# Mutating a nanobody against a DUF4314 domain-containing protein

Target, the DUF4314 domain-containing protein from Ruminococcus flavefaciens: MQFPNERQLQALRERYPVGTRIRLIRMADDIAPVPPGTTGTVAIIDDAGNIHMKWDNGRSLALIEGADEFEVISGG

Starting nanobody binder, numbered sequentially along the chain: EVQLQASGGGLVQAGGSLRLSCAASRSISGILGMGWYRQAPGKQRELVASILMGGRTRYPDSVKGRFAISRDNAENTVYLQMNSLKPEDTAVYYCNTLVNYSTEFWGQGTQVTVSS

In silico complex, binder last:
């Protein structure tokens, strides 16, 4: 399955609401990935299920649950 | 104001190919991703391809291996190459972009009709 259905999309938005703090573990298949260990904040989850980030280093590359490895971190 | 224009649709026989393009009326900064959708009469609009600013692409199983999305970075133009077309691919195809975490621009649709 490549795109979430409506139920999956709702669950994704509930799991990672806007403002969620995330640490990147590994970003798959990108030419210039965000470095592992970078932290950032969830800005929006679009209808394709991309988790668009405001990374603390100024980058904006999105995350895909199931493809990229990341963790929610406490505190903001 | 930015306008998106999808083009390249038409009538094609099953097994054929079409290449759609989506161009903005002026340069857009802050693009986070672009996508192609389709909608057949009486059906819900469905996403058939997406491309993120980093170049990563995704497709649903119904078109994977047959459709390819690509982007011209210099012109912010996105393309959809559709191969091995089937009658069930008949729909109006739309493109969109996500800009600045909140603004989605949508294009006018282009009709694709695949005859058996």
């Amino acid at each position: 399955m490549q795109f979430p259905n409506e139920r999956q999309l709702q669950a994704l938005r509930e799991r990672y609401p806007v403002g969620t703090r995330i640490r990147l573990i590994r970003m798959a298949d990108d030419i210039a990935p965000v470095p592992p260990g970078t932290t950032g904040t969830v800005a929006i989850i679009d209808d394709a299920g991309n988790i668009h980030m405001k990374w603390d280093n100024g980058r904006s590359l999105a995350l895909i649950e199931g493809a990229d490895e990341f963790e929610v971190i406490s505190g903001g | 104001e930015v306008q998106l224009q999808a083009s390249g649709g038409g009538l094609v026989q099953a097994g054929g190919s079409l290449r759609l393009s989506c161009a903005a009326s002026r340069s857009i900064s802050g693009i986070l991703g672009m996508g192609w959708y389709r909608q057949a009469p009486g059906k819900q609009r469905e996403l058939v391809a997406s491309i993120l600013m980093g170049g990563r692409t995704r497709y649903p199983d119904s078109v994977k291996g047959r459709f390819a999305i690509s982007r011209d970075n210099a012109e912010n133009t996105v393309y959809l190459q559709m191969n091995s077309l089937k009658p069930e691919d008949t729909a109006v195809y739309y493109c969109n972009t996500l800009v600045n975490y909140s603004t989605e621009f949508w294009g006018q649709g282009t009709q694709v009709t695949v005859s058996s």

All structures and outcomes here are computed predictions, and none is a laboratory measurement.

Problem 1. The binder's G33 (CDR1) and V99 (CDR3) make no steady contact with the target. How would predicted binding shift with G33->L and V99->E? Solution: It would probably not shift, so the starting design stays. L33 rests against target D46 and binder Y37 gains a hydrogen bond to target D47, while E99 finds no partner. The added contacts may be worth little, or the two mutations may offset each other.

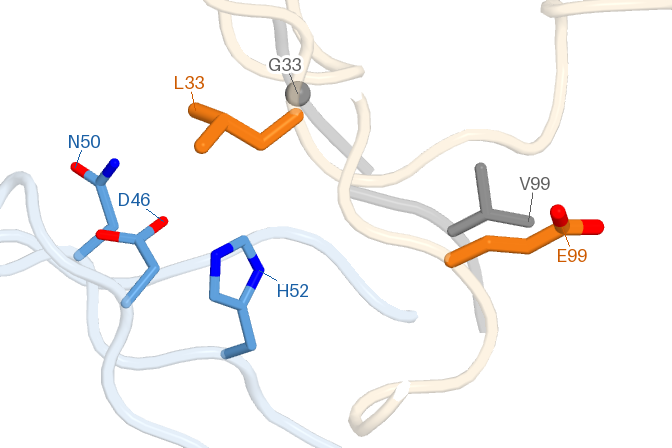
G33->L and V99->E near target D46, N50 and H52, with old side chains gray, new ones orange and target residues blue. Throughout, dashed lines are the polar contacts of just the one model drawn; the discussion ignores those that don't recur across predictions.

Problem 2. Would G33->A alone, at that same contact-free binder position, be predicted to mature affinity? Solution: Yes, predicted affinity improves, and this becomes the best design so far. A33 lightly touches target D46, N50 and H52. A methyl group may fill a small gap over these strand residues while restraining a flexible glycine backbone. Leucine's extra bulk brought no such gain, although it was accompanied by a second mutation.

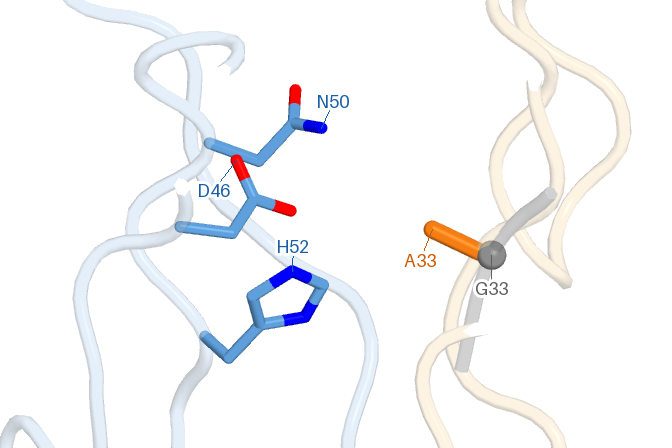
G33->A near target D46, N50 and H52.

Problem 3. The binder's Y59 (CDR2) grazes target M1 and F3. Claim: Y59->E gives a better predicted binder than the best design so far. Agree or disagree? Solution: Disagree; it is modelled as about equal and is not kept. E59 brushes the same residues, plus target Q2. This position seems too peripheral for a swap from aromatic to acidic to matter.

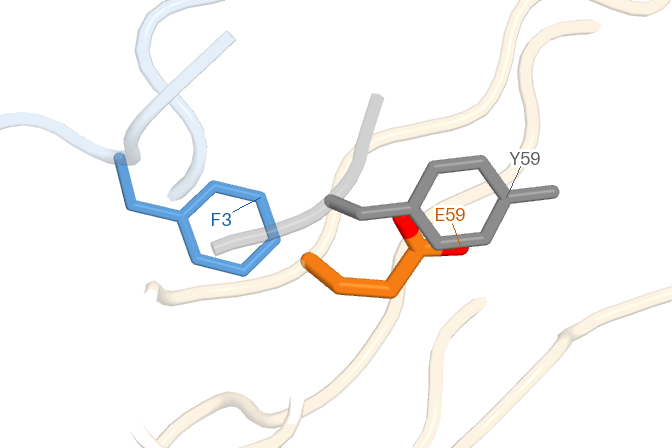
Y59->E near target F3.

Problem 4. The binder's Y101 (CDR3) lies against target A43, I44, H52 and K54 and hydrogen-bonds to the backbone of target M53. If Y101->F were made along with the peripheral Y59->E, would predicted binding suffer? Solution: No, it would be expected to hold steady, and neither mutation is kept. F101 loses the hydrogen bond but retains the packing, extending it to target M53 and S60, while E59 still only skims the target. Binder R56 also loses a hydrogen bond to the backbone of target A28. The tyrosine hydroxyl appears dispensable when the ring remains.

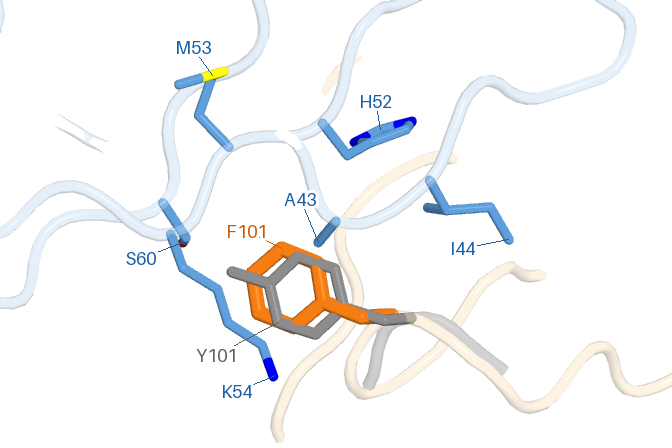
Y101->F near target A43, I44, H52, M53, K54 and S60.

Problem 5. In the binder's CDR2, S50 sits against target F3 and G55 has no steady contact. Are S50->E and G55->L worth making? Solution: Probably not; binding is predicted to fall sharply, and both are dropped. The variant has no reliable bound model. Glutamate may bury a charge beside the nonpolar F3 ring, or leucine may disrupt a turn that relies on glycine, but the two effects cannot be separated.

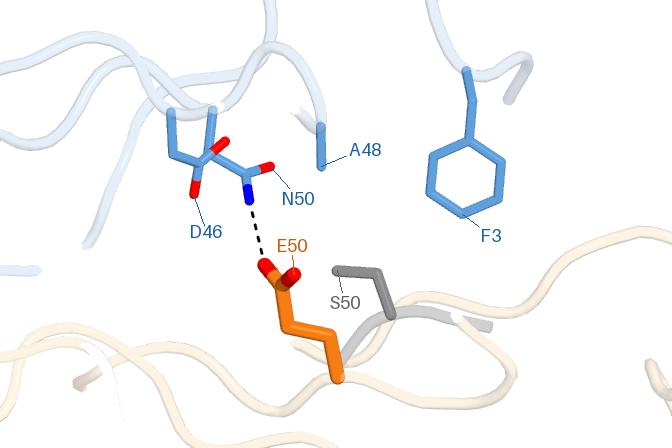
S50->E near target F3, D46, A48 and N50.

Problem 6. The binder's L98 (CDR3) packs against target H52. How would predicted binding shift with L98->Y? Solution: It would likely weaken, so leucine stays. Y98 reaches target I44 and D46 as well as H52, and binder R56 loses its bond to the target A28 backbone. That bond also vanishes harmlessly in design 4, so the contacts do not explain the decline. Touching more residues need not mean fitting better.

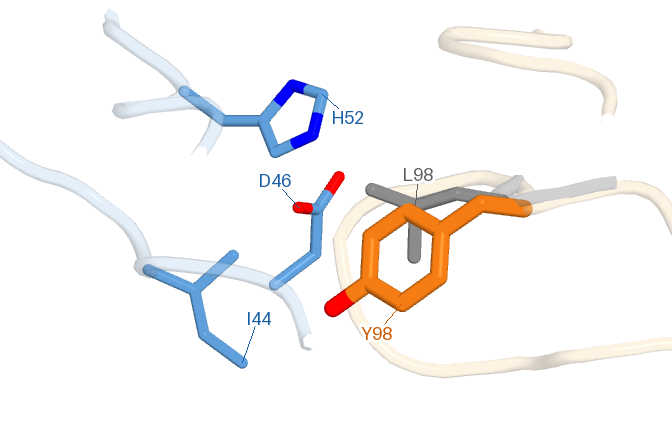
L98->Y near target I44, D46 and H52.

Problem 7. The binder's N100 (CDR3) has no steady contact, while its neighbor Y101 covers target A43, I44, H52 and K54 and bonds to the target M53 backbone. Would N100->D with Y101->F be predicted to mature affinity? Solution: No, predicted affinity stays flat, and the pair is set aside. D100 has no steady contact either, and F101 again trades the hydrogen bond for packing on target M53. The backbone of binder D61 gains a hydrogen bond to target Q2, while binder R56 loses its bond to target A28. Once more, the ring seems sufficient at 101.

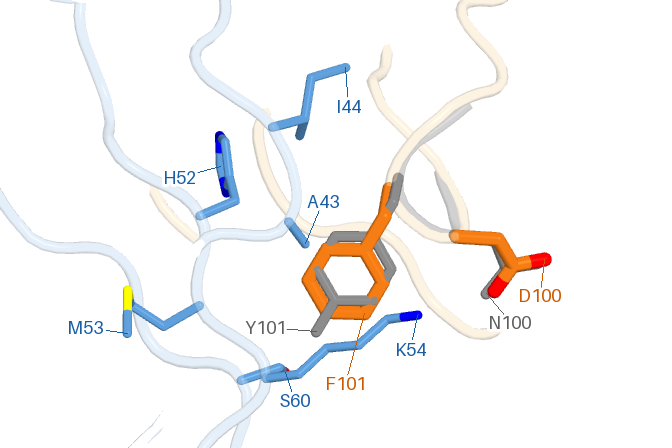
Y101->F and N100->D near target A43, I44, H52, M53, K54 and S60.

Problem 8. The binder's L52 (CDR2) nestles against target N50 and A62. Claim: L52->Y gives a better predicted binder than the best design so far. Agree or disagree? Solution: Disagree; it is predicted to bind worse and is discarded. Its placement on the target is too uncertain to assign contacts. A space that suits leucine may be too tight for a long, rigid aromatic side chain.

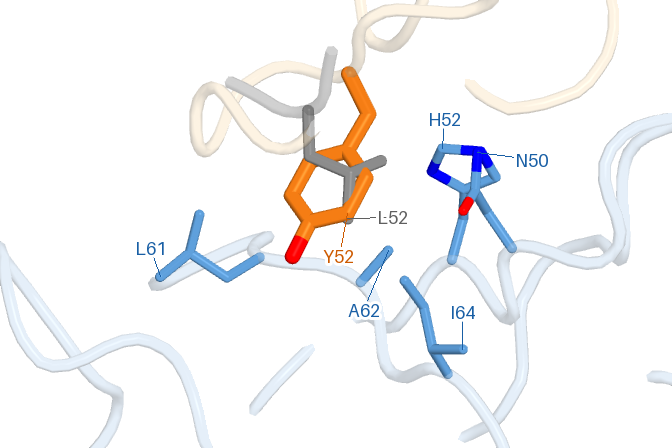
L52->Y near target N50, H52, L61, A62 and I64.

Problem 9. The binder's R56 (CDR2) forms a salt bridge with target D68, lies on I64 and hydrogen-bonds to the A28 backbone. Binder Y101 still covers the patch around target I44 and H52. If R56->V and Y101->E were made, would predicted binding suffer? Solution: Yes, it would be expected to suffer badly, so both original residues stay. No dependable complex emerges. Valine cannot form the salt bridge, and glutamate replaces a packing ring with negative charge near an already acidic surface. Either could account for the loss.

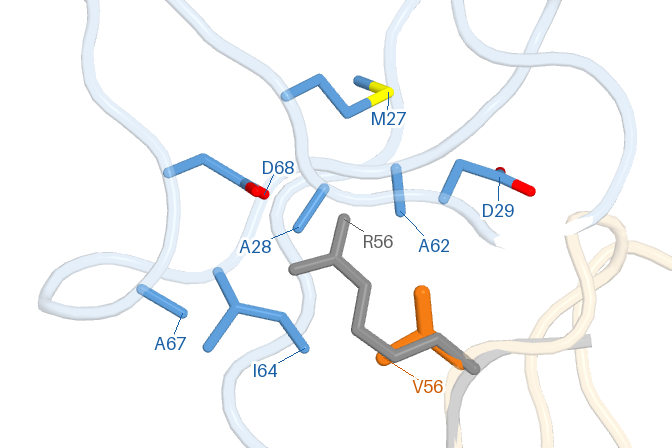
R56->V, overlaid on the earlier design's pose, near target A28, D29, I64 and D68.

Problem 10. Binder S50 touches target F3, and binder N100 has no steady partner. Are S50->V and N100->D worth making? Solution: Probably, yes. A gain in binding is predicted, and both join A33 in the best design so far. V50 still touches target F3, and D100 stays out of steady contact. A compact nonpolar side chain plausibly suits the phenyl ring better than a hydroxyl does. The flat result with N100->D in design 7 also points toward valine, though neither mutation is tested alone.

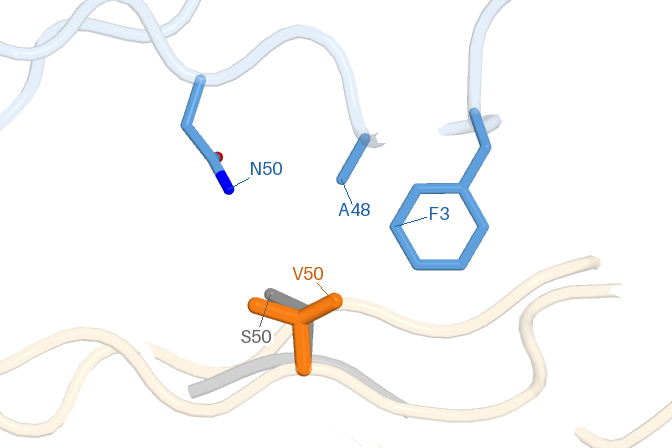
S50->V near target F3, A48 and N50.

Problem 11. The binder's R58 (CDR2) lies against target F3 and I64 and hydrogen-bonds to target N50 and the A48 backbone. How would predicted binding shift with R58->Y? Solution: It would likely weaken greatly, so arginine stays. The variant cannot be placed with confidence. Tyrosine can pack, but its single hydroxyl probably cannot replace the several hydrogen-bond donors at arginine's flexible tip.

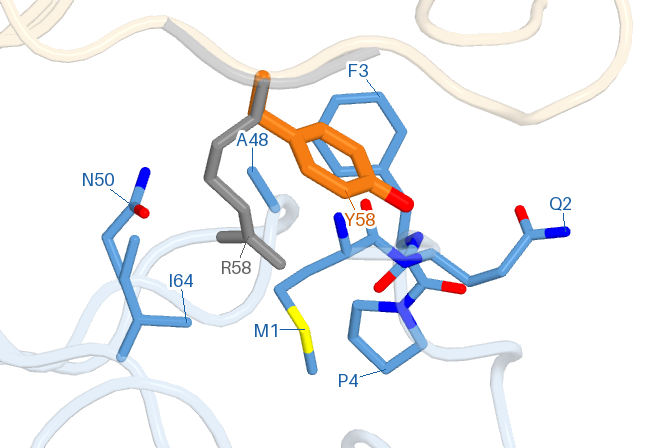
R58->Y, overlaid on the earlier design's pose, near target F3, A48, N50 and I64.

Problem 12. The binder's L32 (CDR1) rests on target H52, and its G54 (CDR2) just grazes target D30 and L61. Would L32->I with G54->V be predicted to mature affinity? Solution: No, predicted affinity erodes severely, and neither is kept. There is no trustworthy bound arrangement to inspect. Both new side chains branch close to the backbone, which could distort their loops, especially where glycine allows a tight turn. Which one does the damage is unresolved.

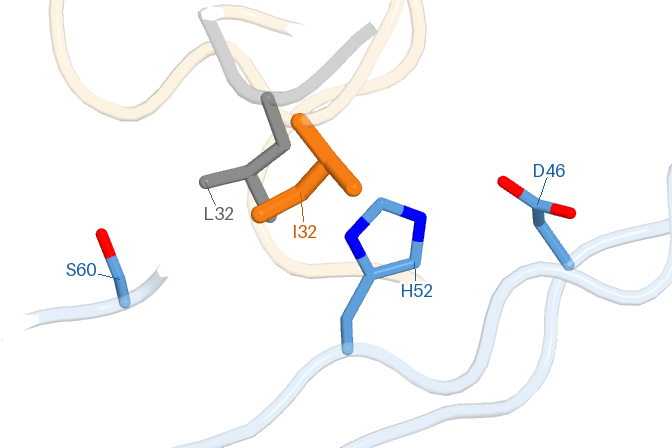
L32->I, overlaid on the earlier design's pose, near target D46, H52 and S60.

Problem 13. Binder R58 combines packing on target F3 and I64 with hydrogen bonds to target A48 and N50. Claim: R58->L gives a better predicted binder than the best design so far. Agree or disagree? Solution: Disagree; it is predicted to bind far worse and is rejected. No convincing complex is found. Leucine offers a nonpolar surface but no side-chain hydrogen bonds. Together with the tyrosine result, this suggests that the site needs arginine's reach and charged tip.

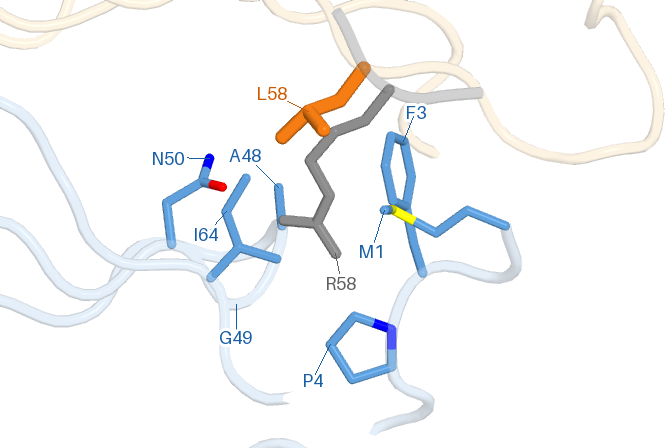
R58->L near target F3, A48, N50 and I64.

Problem 14. Binder V50 and R58 both touch target F3, with R58 also contacting target A48, N50 and I64. If V50->Y and R58->Y were made, would predicted binding suffer? Solution: Yes, a steep drop is expected, and the best design so far stands. The binding mode is again uncertain. Two new rings could crowd target F3, but R58->Y causes a large loss by itself, so this says little about tyrosine at 50.

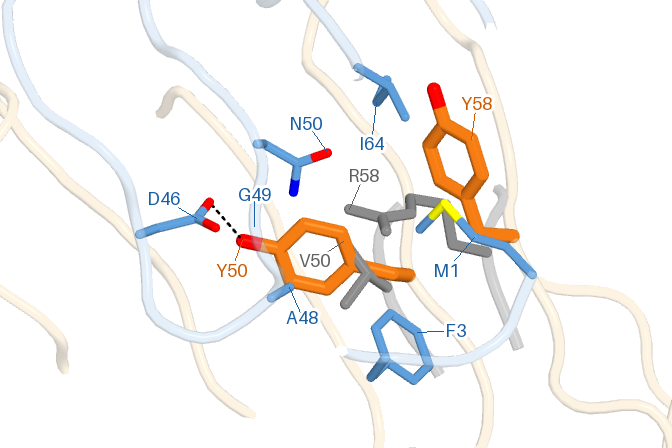
V50->Y and R58->Y near target F3, A48, N50 and I64.

Problem 15. In the binder's CDR2, M53 lies against target S60 and L61, while G54 skims target D30 and L61. Are M53->G and G54->D worth making? Solution: Probably not; binding is predicted to fall a long way, and both are dropped. G53 makes no steady contact, D54 presses against target L61, and binder L32 loses its packing on target H52. Methionine's nonpolar cover is gone, and a carboxylate now sits by a leucine and near target aspartates. Both are plausible costs, as is a change in loop shape.

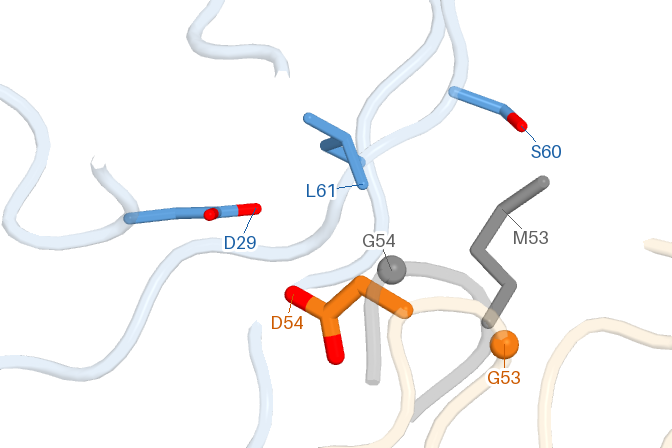
M53->G and G54->D near target D29, S60 and L61.

Problem 16. Binder L32 rests on target H52, and binder Y59 brushes target M1 and F3. How would predicted binding shift with L32->Y and Y59->E? Solution: It would probably strengthen, and both mutations are kept. Y32 packs against target S60, while E59 retains only light contacts. Binder D61 exchanges its hydrogen bond to target Q2 for packing and hydrogen bonds with target M1. Binder L52 and M53 lose contact with target A62 and S60, respectively. Since Y59->E is neutral in an earlier background, tyrosine's reach toward S60 is the likelier cause, but the interface shifts in several places and the pair may act together.

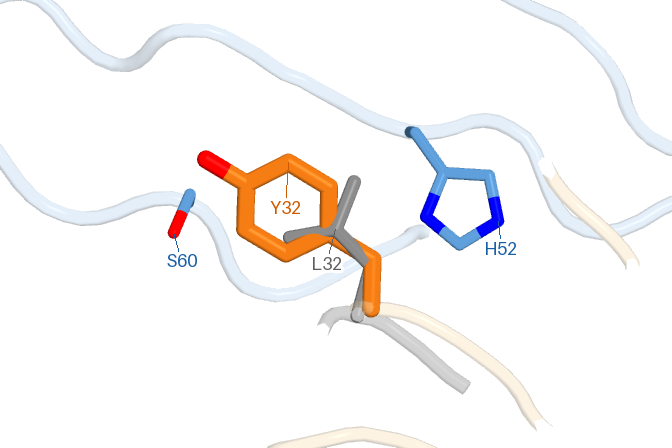
L32->Y near target H52 and S60.

The best design overall is design 16, which carries L32->Y, G33->A, S50->V, Y59->E and N100->D. It is predicted to bind far better than the starting nanobody, with moderate confidence in the modelled interface.

Final sequence: EVQLQASGGGLVQAGGSLRLSCAASRSISGIYAMGWYRQAPGKQRELVAVILMGGRTREPDSVKGRFAISRDNAENTVYLQMNSLKPEDTAVYYCNTLVDYSTEFWGQGTQVTVSS

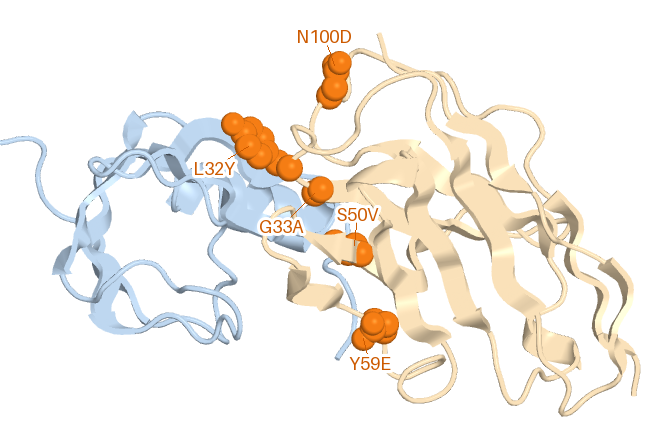
The whole final complex, with the target pale blue, the binder pale orange and side chains that differ from the start as orange spheres.

The predictions favor a binder that surrounds target F3 with nonpolar groups, here L47, V50 and P60, with D61 holding the nearby target M1. Arginine at binder position 58 is the best-supported requirement, packing on target F3 and I64 while hydrogen-bonding to A48 and N50. Binder R56 adds a salt bridge to target D68, though its contribution is not isolated.

Over the target's strands, the predictions favor modest aliphatic side chains: alanine at binder position 33 and leucine at 52 and 98. In the final model, binder L52 meets target N50, L98 meets D46, and V99 meets I44 and H52, while Y32 reaches the loop residue S60. Binder position 59 tolerates tyrosine or glutamate, and 101 tolerates tyrosine or phenylalanine, although Y101 is no longer among the final model's main contacts.

The predictions argue against replacing binder R58 or putting tyrosine at 52 or 98. On the weaker evidence of paired mutations, they also discourage glutamate at 50 or 101, removing the side chain of M53 or the charge of R56, and replacing the CDR2 glycines at 54 and 55.